Researcher: The target is the putative N-acetyltransferase YjcF from Pseudomonadota.

Target sequence: MSAPFTVSLVCWHDGEPLLRAIREAVFIREQNVPAELEWDGKDDACRHALALSLNGDAIGCGRMQPNGHIGRVAVLPQWRKQKVGTAIIEALLDEARSRGYKQVDVDAQIHAIPFYQNFGFVEHGKEFLDAGMPHKKMKLKLLPR

Starting minibinder sequence: QNSRYDDPEYLLSALLEWMRRQGYSEEEVREMERKLRERAGSDEELKREIERAVEEEFDFFSR

Folding the sequences together gives this model.
């Protein structure tokens, strides 16, 4: 059975209204991230994953910076528990490999470390707090295959 | 060698605290812990059950 959504890579210009709506809903309104921290001026230079329902509704997103930092992974509440976040990470990793990146990295909440380990990410550096929750930096070396 | 990020008890504690921050009731948190421990027969299996839960039941996000 095919998934009830698709994930594609878009540039900021093409995806901006949908990407903004998702990130505002999840990070600004739900998680209380200050707007000036969410909108950091880097989006124009990034690759963005956009998840759409089969009806064309925007349901999730992710961002990869030119240096390989993956972040801004968000899924709207009614679409959670359906592996949309997994599909977003997979799409960003495929993009990183196709562009010849040697490494990508994430800032993982502690409970999600096993999930990222299953993709091959390895923790490094010190724990830090983000929005009151412990996080750990993780990286994944991308090998030619 | 062994880091605390391979310790299923540390990871489970982090998952349960994350659930509380998301607004899950204490009853829901206890039920998740019970379910994960019942499915796991060892520490290594508990870590895998946590991974599965993150992927299949919670669908995390990261800023």
């Amino acid at each position: 059975m095919s998934a009830p959504f698709t994930v594609s890579l878009v540039c900021w210009h093409d995806g901006e209204p949908l990407l903004r709506a998702i990130r505002e809903a999840v990070f600004i309104r739900e998680q209380n991230v200050p707007a000036e921290l969410e909108w950091d001026g880097k989006d124009d230079a990034c690759r963005h994953a956009l998840a759409l329902s089969l009806n064309g509704d925007a349901i999730g997103c992710g961002r990869m910076q030119p240096n390989g930092h993956i972040g801004r992974v968000a899924v709207l509440p009614q679409w959670r528990k359906q592996k949309v976040g997994t599909a977003i990470i997979e799409a960003l990793l495929d993009e990183a490999r196709s562009r010849g990146y040697k490494q990508v990295d994430v800032d993982a909440q502690i409970h999600a470390i096993p999930f990222y380990q299953n993709f091959g990410f390895v923790e490094h550096g010190k724990e830090f707090l983000d929005a009151g929750m412990p996080h750990k930096k993780m990286k994944l070396k991308l090998l030619p295959r | 060698q062994n880091s605390r990020y391979d310790d299923p008890e540390y990871l489970l504690s982090a998952l349960l605290e994350w659930m509380r921050r998301q607004g899950y009731s204490e009853e829901e948190v206890r039920e998740m812990e019970r379910k994960l421990r019942e499915r796991a027969g060892s520490d290594e299996e508990l870590k895998r059950e946590i991974e599965r839960a993150v992927e299949e039941e919670f669908d995390f996000f990261s800023r």

Modeller: All structures and effects discussed here are a structural model's predictions, plausible but unconfirmed by measurement.

Researcher: The first candidate is Q22M, in the binder's first helix, where the glutamine only grazes target E30. What happens?

Modeller: The modelled interface improves. Methionine rests against target E30 and Q31, probably because its flexible, nonpolar side chain suits the carbon portions of theirs. This becomes the running best.

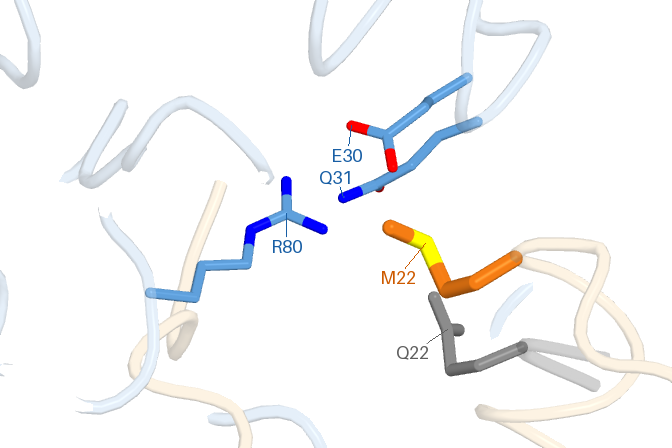
Q22M near target E30, Q31 and R80, with the old side chain gray, the new one orange and target residues blue. Each close-up shows one of several predicted models, with close polar atoms joined by dashes; the text follows the consensus of the predictions, so the two can differ.

Researcher: What about R4N/Y10K? In the binder's opening loop, R4 forms a salt bridge with target E127. Y10, in the first helix, hydrogen-bonds to that glutamate and lies against target I110.

Modeller: Computed binding goes down sharply. The asparagine just brushes target E123, the lysine finds no lasting partner, and binder Y5 and V54 lose some packing. Removing both links to E127 may be responsible, though this pair cannot apportion the loss.

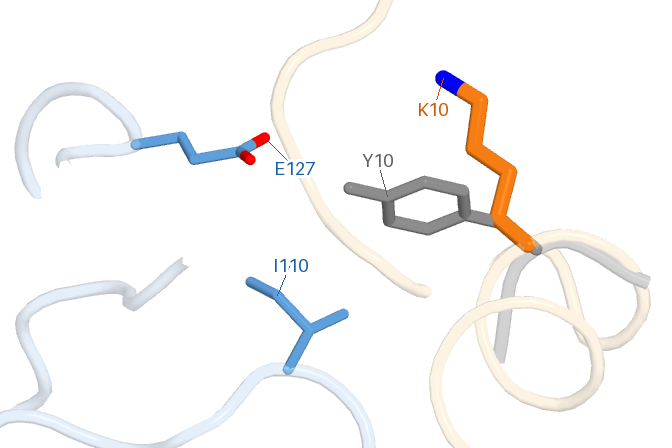
Y10K, one edit of the pair, beside target I110 and E127.

Researcher: And Y10K alone, replacing that same tyrosine while keeping binder R4?

Modeller: It is also strongly disfavored by the calculation, so this edit suffices for a large loss. Lysine again makes no stable contact, although its charge could complement target E127. Tyrosine likely fits because it offers both a ring for packing and a hydroxyl for hydrogen bonding.

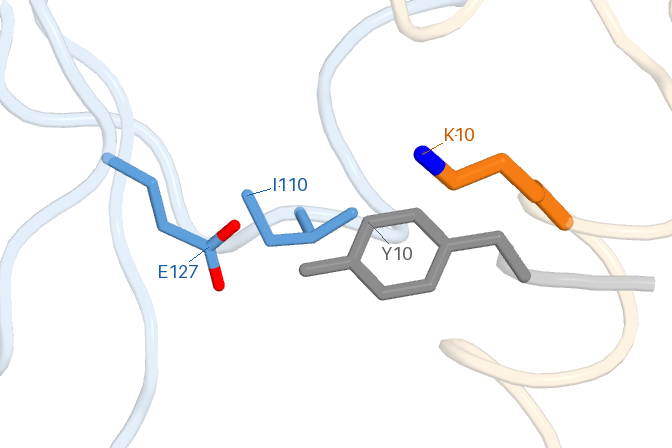
Y10K alone, beside target I110 and E127.

Researcher: How does I50W/D59S fare? Binder I50, in the third helix, hardly reaches target H111. D59, in the binder's tail, sits against target R80, K83 and V84 and hydrogen-bonds to the backbone of K83, V84 and G85.

Modeller: It is far less likely to bind, by the model, which cannot place the binder reliably. Serine may be a poor substitute for a carboxylate gripping the backbone, or tryptophan may be too bulky.

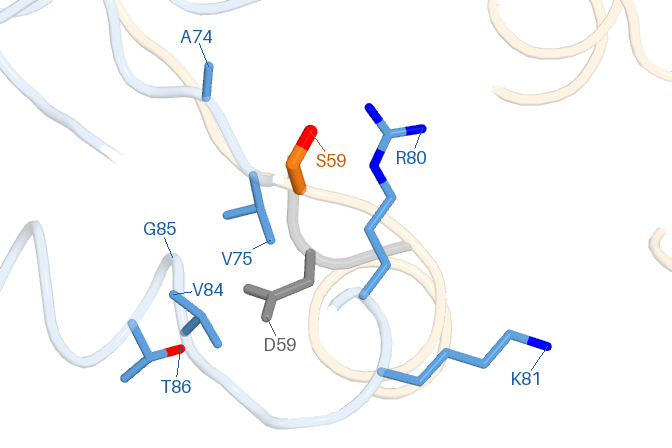
D59S overlaid on the earlier design's pose, near target R80, V84 and G85.

Researcher: Next is E57W/F58E, where the binder's third helix meets its tail. The old residues only skim target K81 and R80, respectively.

Modeller: The modelled interface deteriorates. Both replacements remain peripheral, while binder E56 loses its salt bridge to target K83 and binder D59 its hydrogen bond to target V84. The cost seems to come from disturbing neighbors.

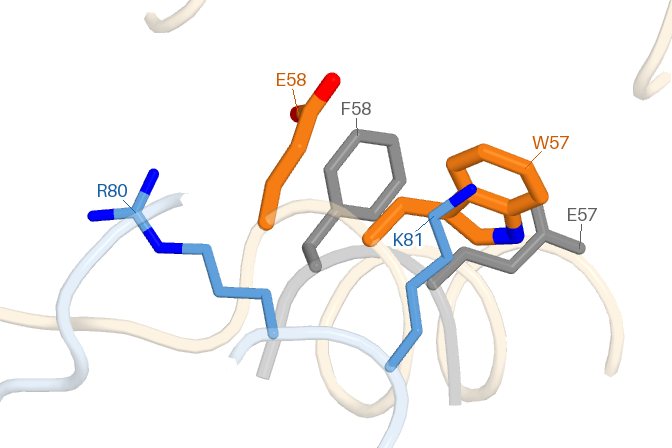
E57W and F58E beside target R80 and K81.

Researcher: Consider Y5D/W18Y. Binder Y5 lies across target I110, I113, E123, E127 and K136, hydrogen-bonding to E127. Binder W18 hydrogen-bonds to target Q109 and covers H111 and M133.

Modeller: This is predicted to impair binding severely. Aspartate gains a salt bridge to target K136 but approaches the like-charged E123 and abandons I110 and E127. The new tyrosine retains only target H111. Lost aromatic surface at either site could explain the result.

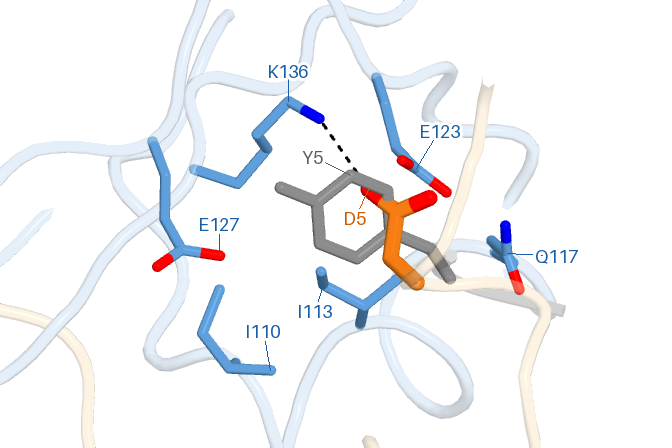
Y5D among target I110, I113, E123, E127 and K136.

Researcher: What does F61N do? In the running best, this tail phenylalanine nestles against target G85, F115 and Y116.

Modeller: Computed binding is essentially unchanged, and the edit is not kept. Asparagine instead meets target V26 and hydrogen-bonds to the backbone of V75, while binder R21 gains a bond to the backbone of target A131. These polar contacts may offset the lost ring.

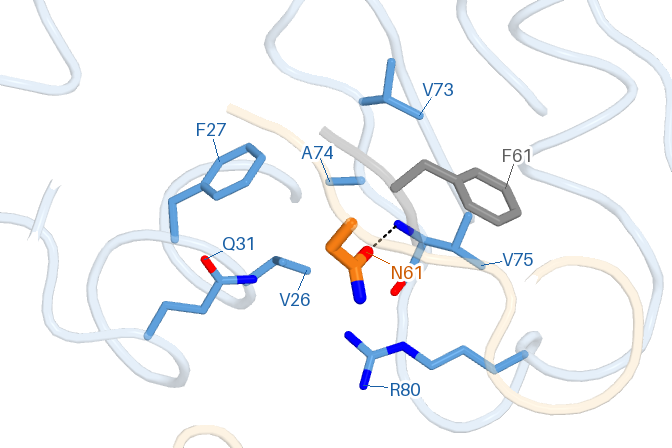
F61N near target V26, A74, V75 and R80.

Researcher: And Y5R/D59E? It replaces the binder tyrosine spanning target I110, I113 and E127, and the aspartate holding the target backbone from K83 to G85.

Modeller: The calculation heavily disfavors it. Arginine pairs with target E127 but sits near positive K136 and leaves both isoleucines. Glutamate bonds to a shifted set of target backbone groups, at Q82, K83 and G85. Its extra length may fit poorly, but neither edit is isolated.

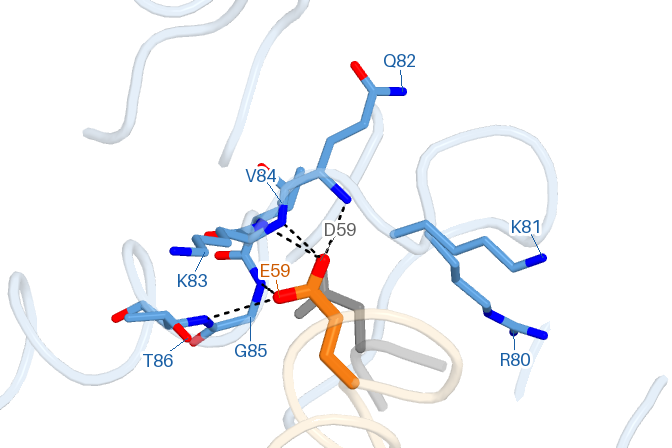
D59E beside the target stretch from R80 to T86.

Researcher: Take L11V/E57I. Binder L11, in the first helix, touches target I110 and P114, while binder E57 grazes target K81.

Modeller: Computed binding drops steeply. Valine trades target I110 for H111, and isoleucine settles against target K81. Binder E56 loses target K83, and binder S62 loses its backbone bond with target V73. Valine's shorter reach and these indirect losses may both matter.

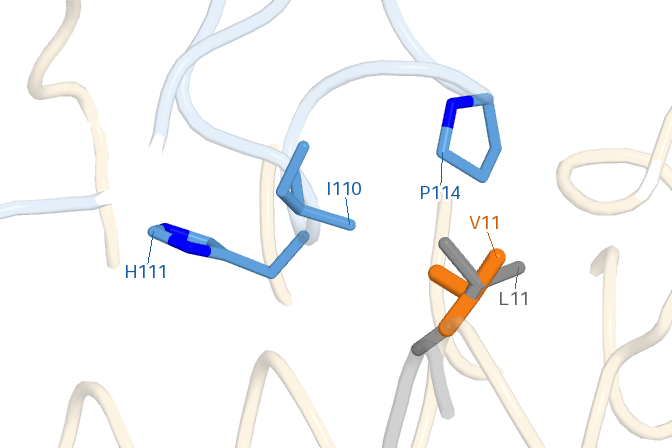
L11V near target I110, H111 and P114.

Researcher: Y5H/R63W edits both ends of the binder. Y5 covers the target patch around I113. R63 contacts target F27, V33 and R72 and forms salt bridges with E38 and D130.

Modeller: This candidate is less likely to bind, by the model. Histidine keeps the tyrosine's partners, and tryptophan packs broadly, adding target L37. However, both salt bridges disappear, as does the bond from binder S62 to target D107. Added packing perhaps cannot replace charge beside two acidic residues.

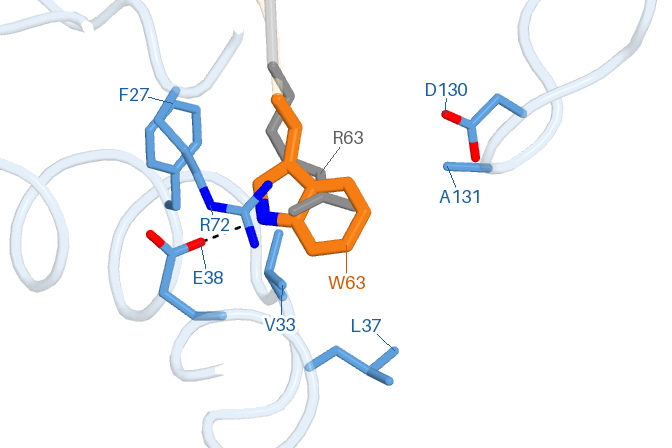
R63W among target F27, V33, L37, E38, R72 and D130.

Researcher: What about L15N alone? This leucine in the binder's first helix leans on target H111.

Modeller: The modelled interface deteriorates greatly. Asparagine still touches H111, so the local contact does not explain it. Binder V54 loses target F115, and binder D59 its bond to target V84, suggesting that leucine helps hold the binder's helices in position.

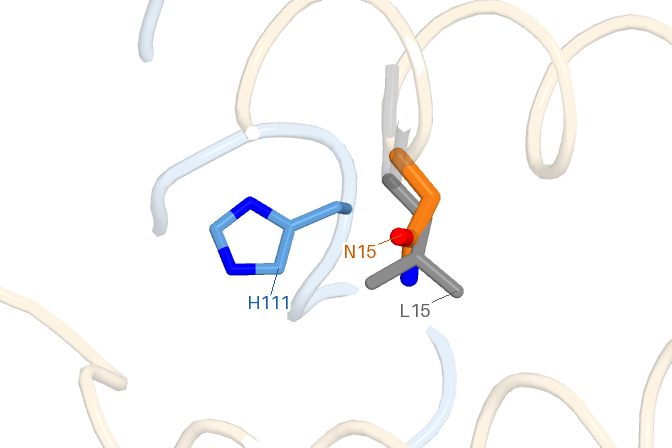
L15N beside target H111.

Researcher: Then E57Y/D59K, at the binder's glancing contact with target K81 and its grip on the backbone around target V84?

Modeller: It is predicted to impair binding greatly, and no dependable bound arrangement emerges. Lysine cannot accept hydrogen bonds from backbone amides and would bring positive charge toward target R80 and K83. That is a plausible cause, though the tyrosine may contribute.

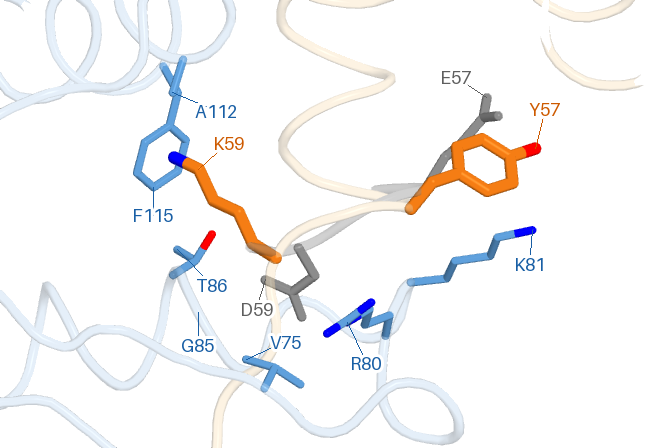
E57Y and D59K overlaid on the earlier design's pose, near target R80, K81 and G85.

Researcher: How about M22Q/E55F? Binder M22 contacts target E30 and Q31. E55, in the binder's third helix, touches target K83 and F115 and hydrogen-bonds to T86.

Modeller: Computed binding goes far down. Glutamine scarcely reaches target Q31, phenylalanine keeps only target F115, and binder E56 loses its salt bridge. Undoing the earlier gain probably compounds the removal of an acid near target K83.

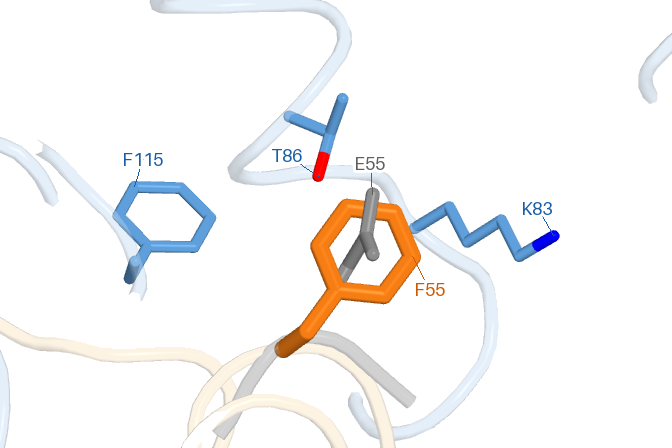
E55F near target K83, T86 and F115.

Researcher: What follows from Y5D/L15H, replacing the binder's tyrosine across target I110 and I113 and its leucine against target H111?

Modeller: By the model, binding becomes much less likely, with no trustworthy placement from which to read contacts. Aspartate may be repelled by target E123 and E127, and histidine may disrupt the leucine's nonpolar packing.

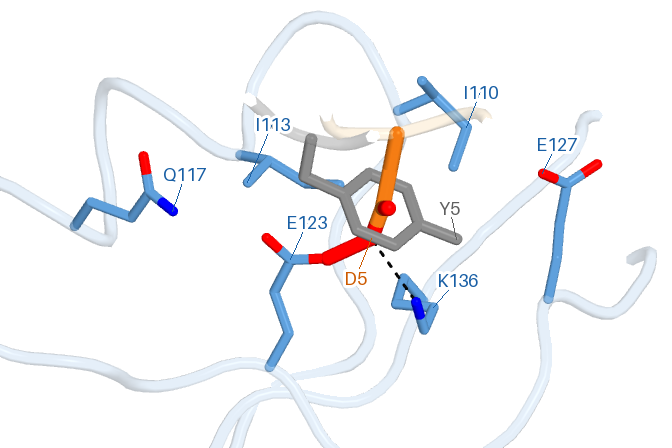
Y5D with target I110, I113, E123 and E127.

Researcher: And L15V/F61E? Binder L15 meets target H111, and binder F61 meets target G85, F115 and Y116.

Modeller: The pair is strongly disfavored by the calculation. Valine retains H111, but glutamate only brushes target V73 and Q109. A charge may be unwelcome in the ring's former site, and valine generally supports a helix less well than leucine.

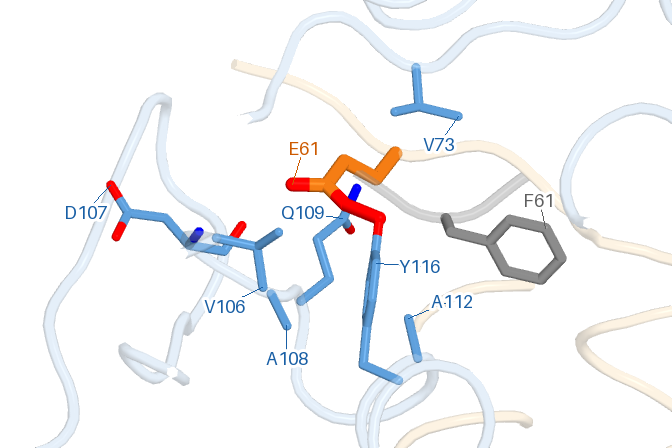
F61E near target V73, Q109 and Y116.

Researcher: L15T/W18Q changes two binder residues that touch target H111, with the tryptophan also reaching target Q109 and M133. What is predicted?

Modeller: The modelled interface deteriorates markedly. Glutamine preserves the Q109 hydrogen bond and H111 contact but loses M133, while threonine hardly meets H111. Binder M22 also slips off target Q31. This helix face seems to need nonpolar bulk beyond the hydrogen bond.

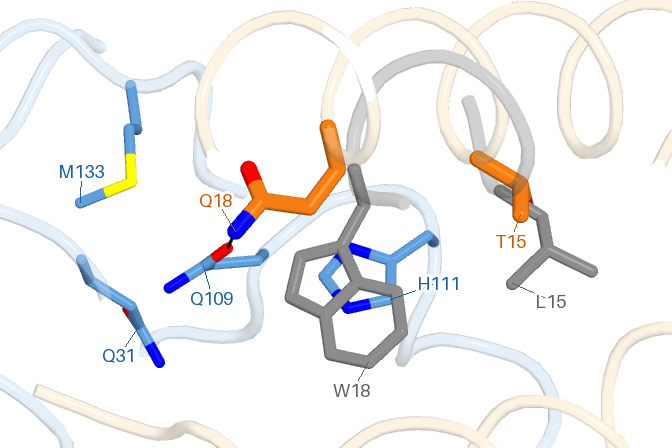
L15T and W18Q near target Q31, Q109, H111 and M133.

Researcher: Next is F60L/S62E, in the binder's tail. F60 lies against target V26, Q31 and A74. S62 touches target V73 and hydrogen-bonds to the backbone of V73 and D107.

Modeller: Computed binding goes up, and both edits join Q22M in the running best. Leucine occupies a different, hydrophobic patch formed by target V73, I89, F115 and Y116. Glutamate hydrogen-bonds to target Y116 and the backbone of Q109, while its own backbone pairs with target R72 and V73. The tail appears better seated, although neither edit can take sole credit.

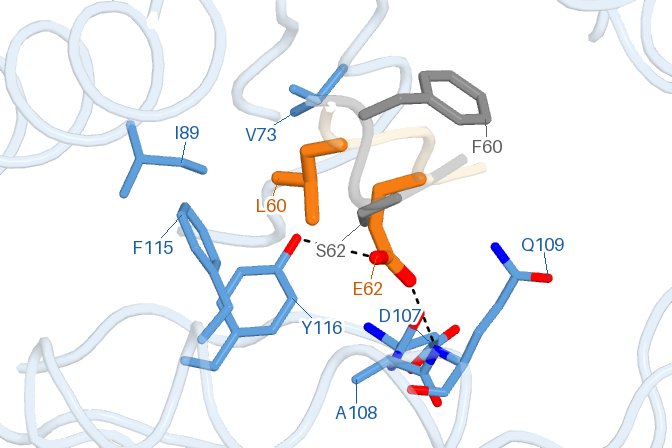
F60L and S62E among target V73, I89, Q109, F115 and Y116.

Researcher: On that design, what does L11V/E57Q do? Binder L11 still touches target I110 and P114, and binder E57 skims target K81.

Modeller: It is predicted to impair binding. Valine again exchanges target I110 for H111, glutamine stays marginal, and binder R21 loses its bond to target A131. Both candidates containing L11V suggest that leucine's reach matters, though both also alter position 57.

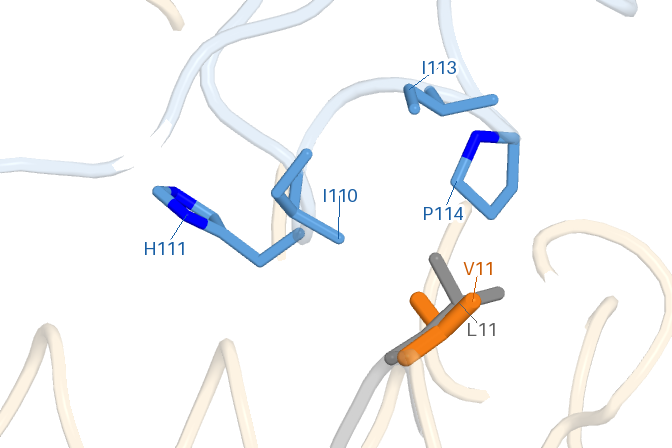
L11V beside target I110, H111, I113 and P114.

Researcher: And E51R/F61Q? E51, in the binder's third helix, touches target P114 and hydrogen-bonds to N118. Binder F61 now rests on target Q31, with its backbone bonded to target Q109.

Modeller: The calculation favors this pair, and both edits are kept. Arginine gives up the hydrogen bond but packs along target P114, F115 and N118. Glutamine hydrogen-bonds to target R80 and the backbone of V75, and binder E55 gains a salt bridge with target K83. Broader packing, new polar bonds or both could account for the gain.

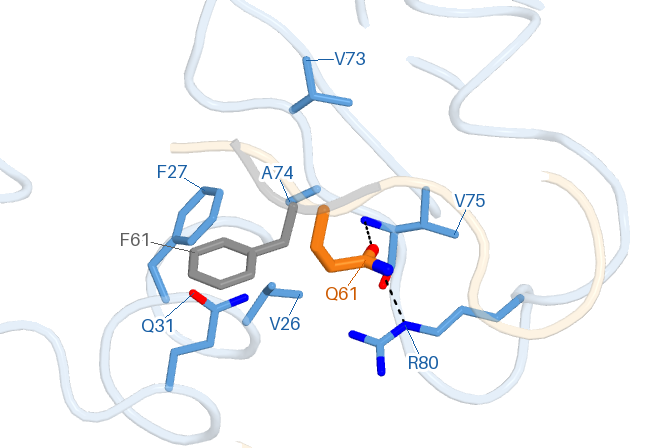
F61Q near target Q31, V75 and R80.

Researcher: Which design is best overall?

Modeller: The one carrying Q22M/E51R/F60L/F61Q/S62E. It is far more likely to bind than the starting design, by the model, and its interface is predicted with confidence.

Final sequence: QNSRYDDPEYLLSALLEWMRRMGYSEEEVREMERKLRERAGSDEELKREIRRAVEEEFDLQER

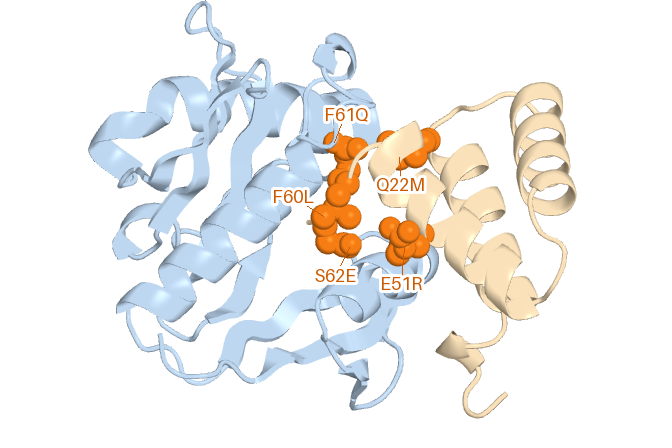
The whole final complex, with the target pale blue, the binder pale orange and side chains that differ from the start as orange spheres.

Researcher: What does this target want from a binder?

Modeller: The predictions favor aromatic and nonpolar side chains around target I110, H111 and P114. That means binder tyrosines at 5 and 10, which also hydrogen-bond to target E127, leucines at 11 and 15, and tryptophan at 18. Methionine at 22 extends this face to target Q31. In the binder's third helix, they favor V54 and a long side chain such as R51 against target F115, with acidic E55 beside target K83.

In the binder's tail, they favor aspartate at 59 to grip the target backbone, leucine at 60 for the hydrophobic patch, glutamine at 61 and glutamate at 62 for hydrogen bonds, and arginine at 63 to pair with target E38 and D130.

Single edits argue against lysine at 10 and asparagine at 15. Paired edits suggest, less certainly, avoiding replacement of binder Y5 or D59, smaller residues at 11 or 18, an acid at 61, and loss of charge at 55 or 63.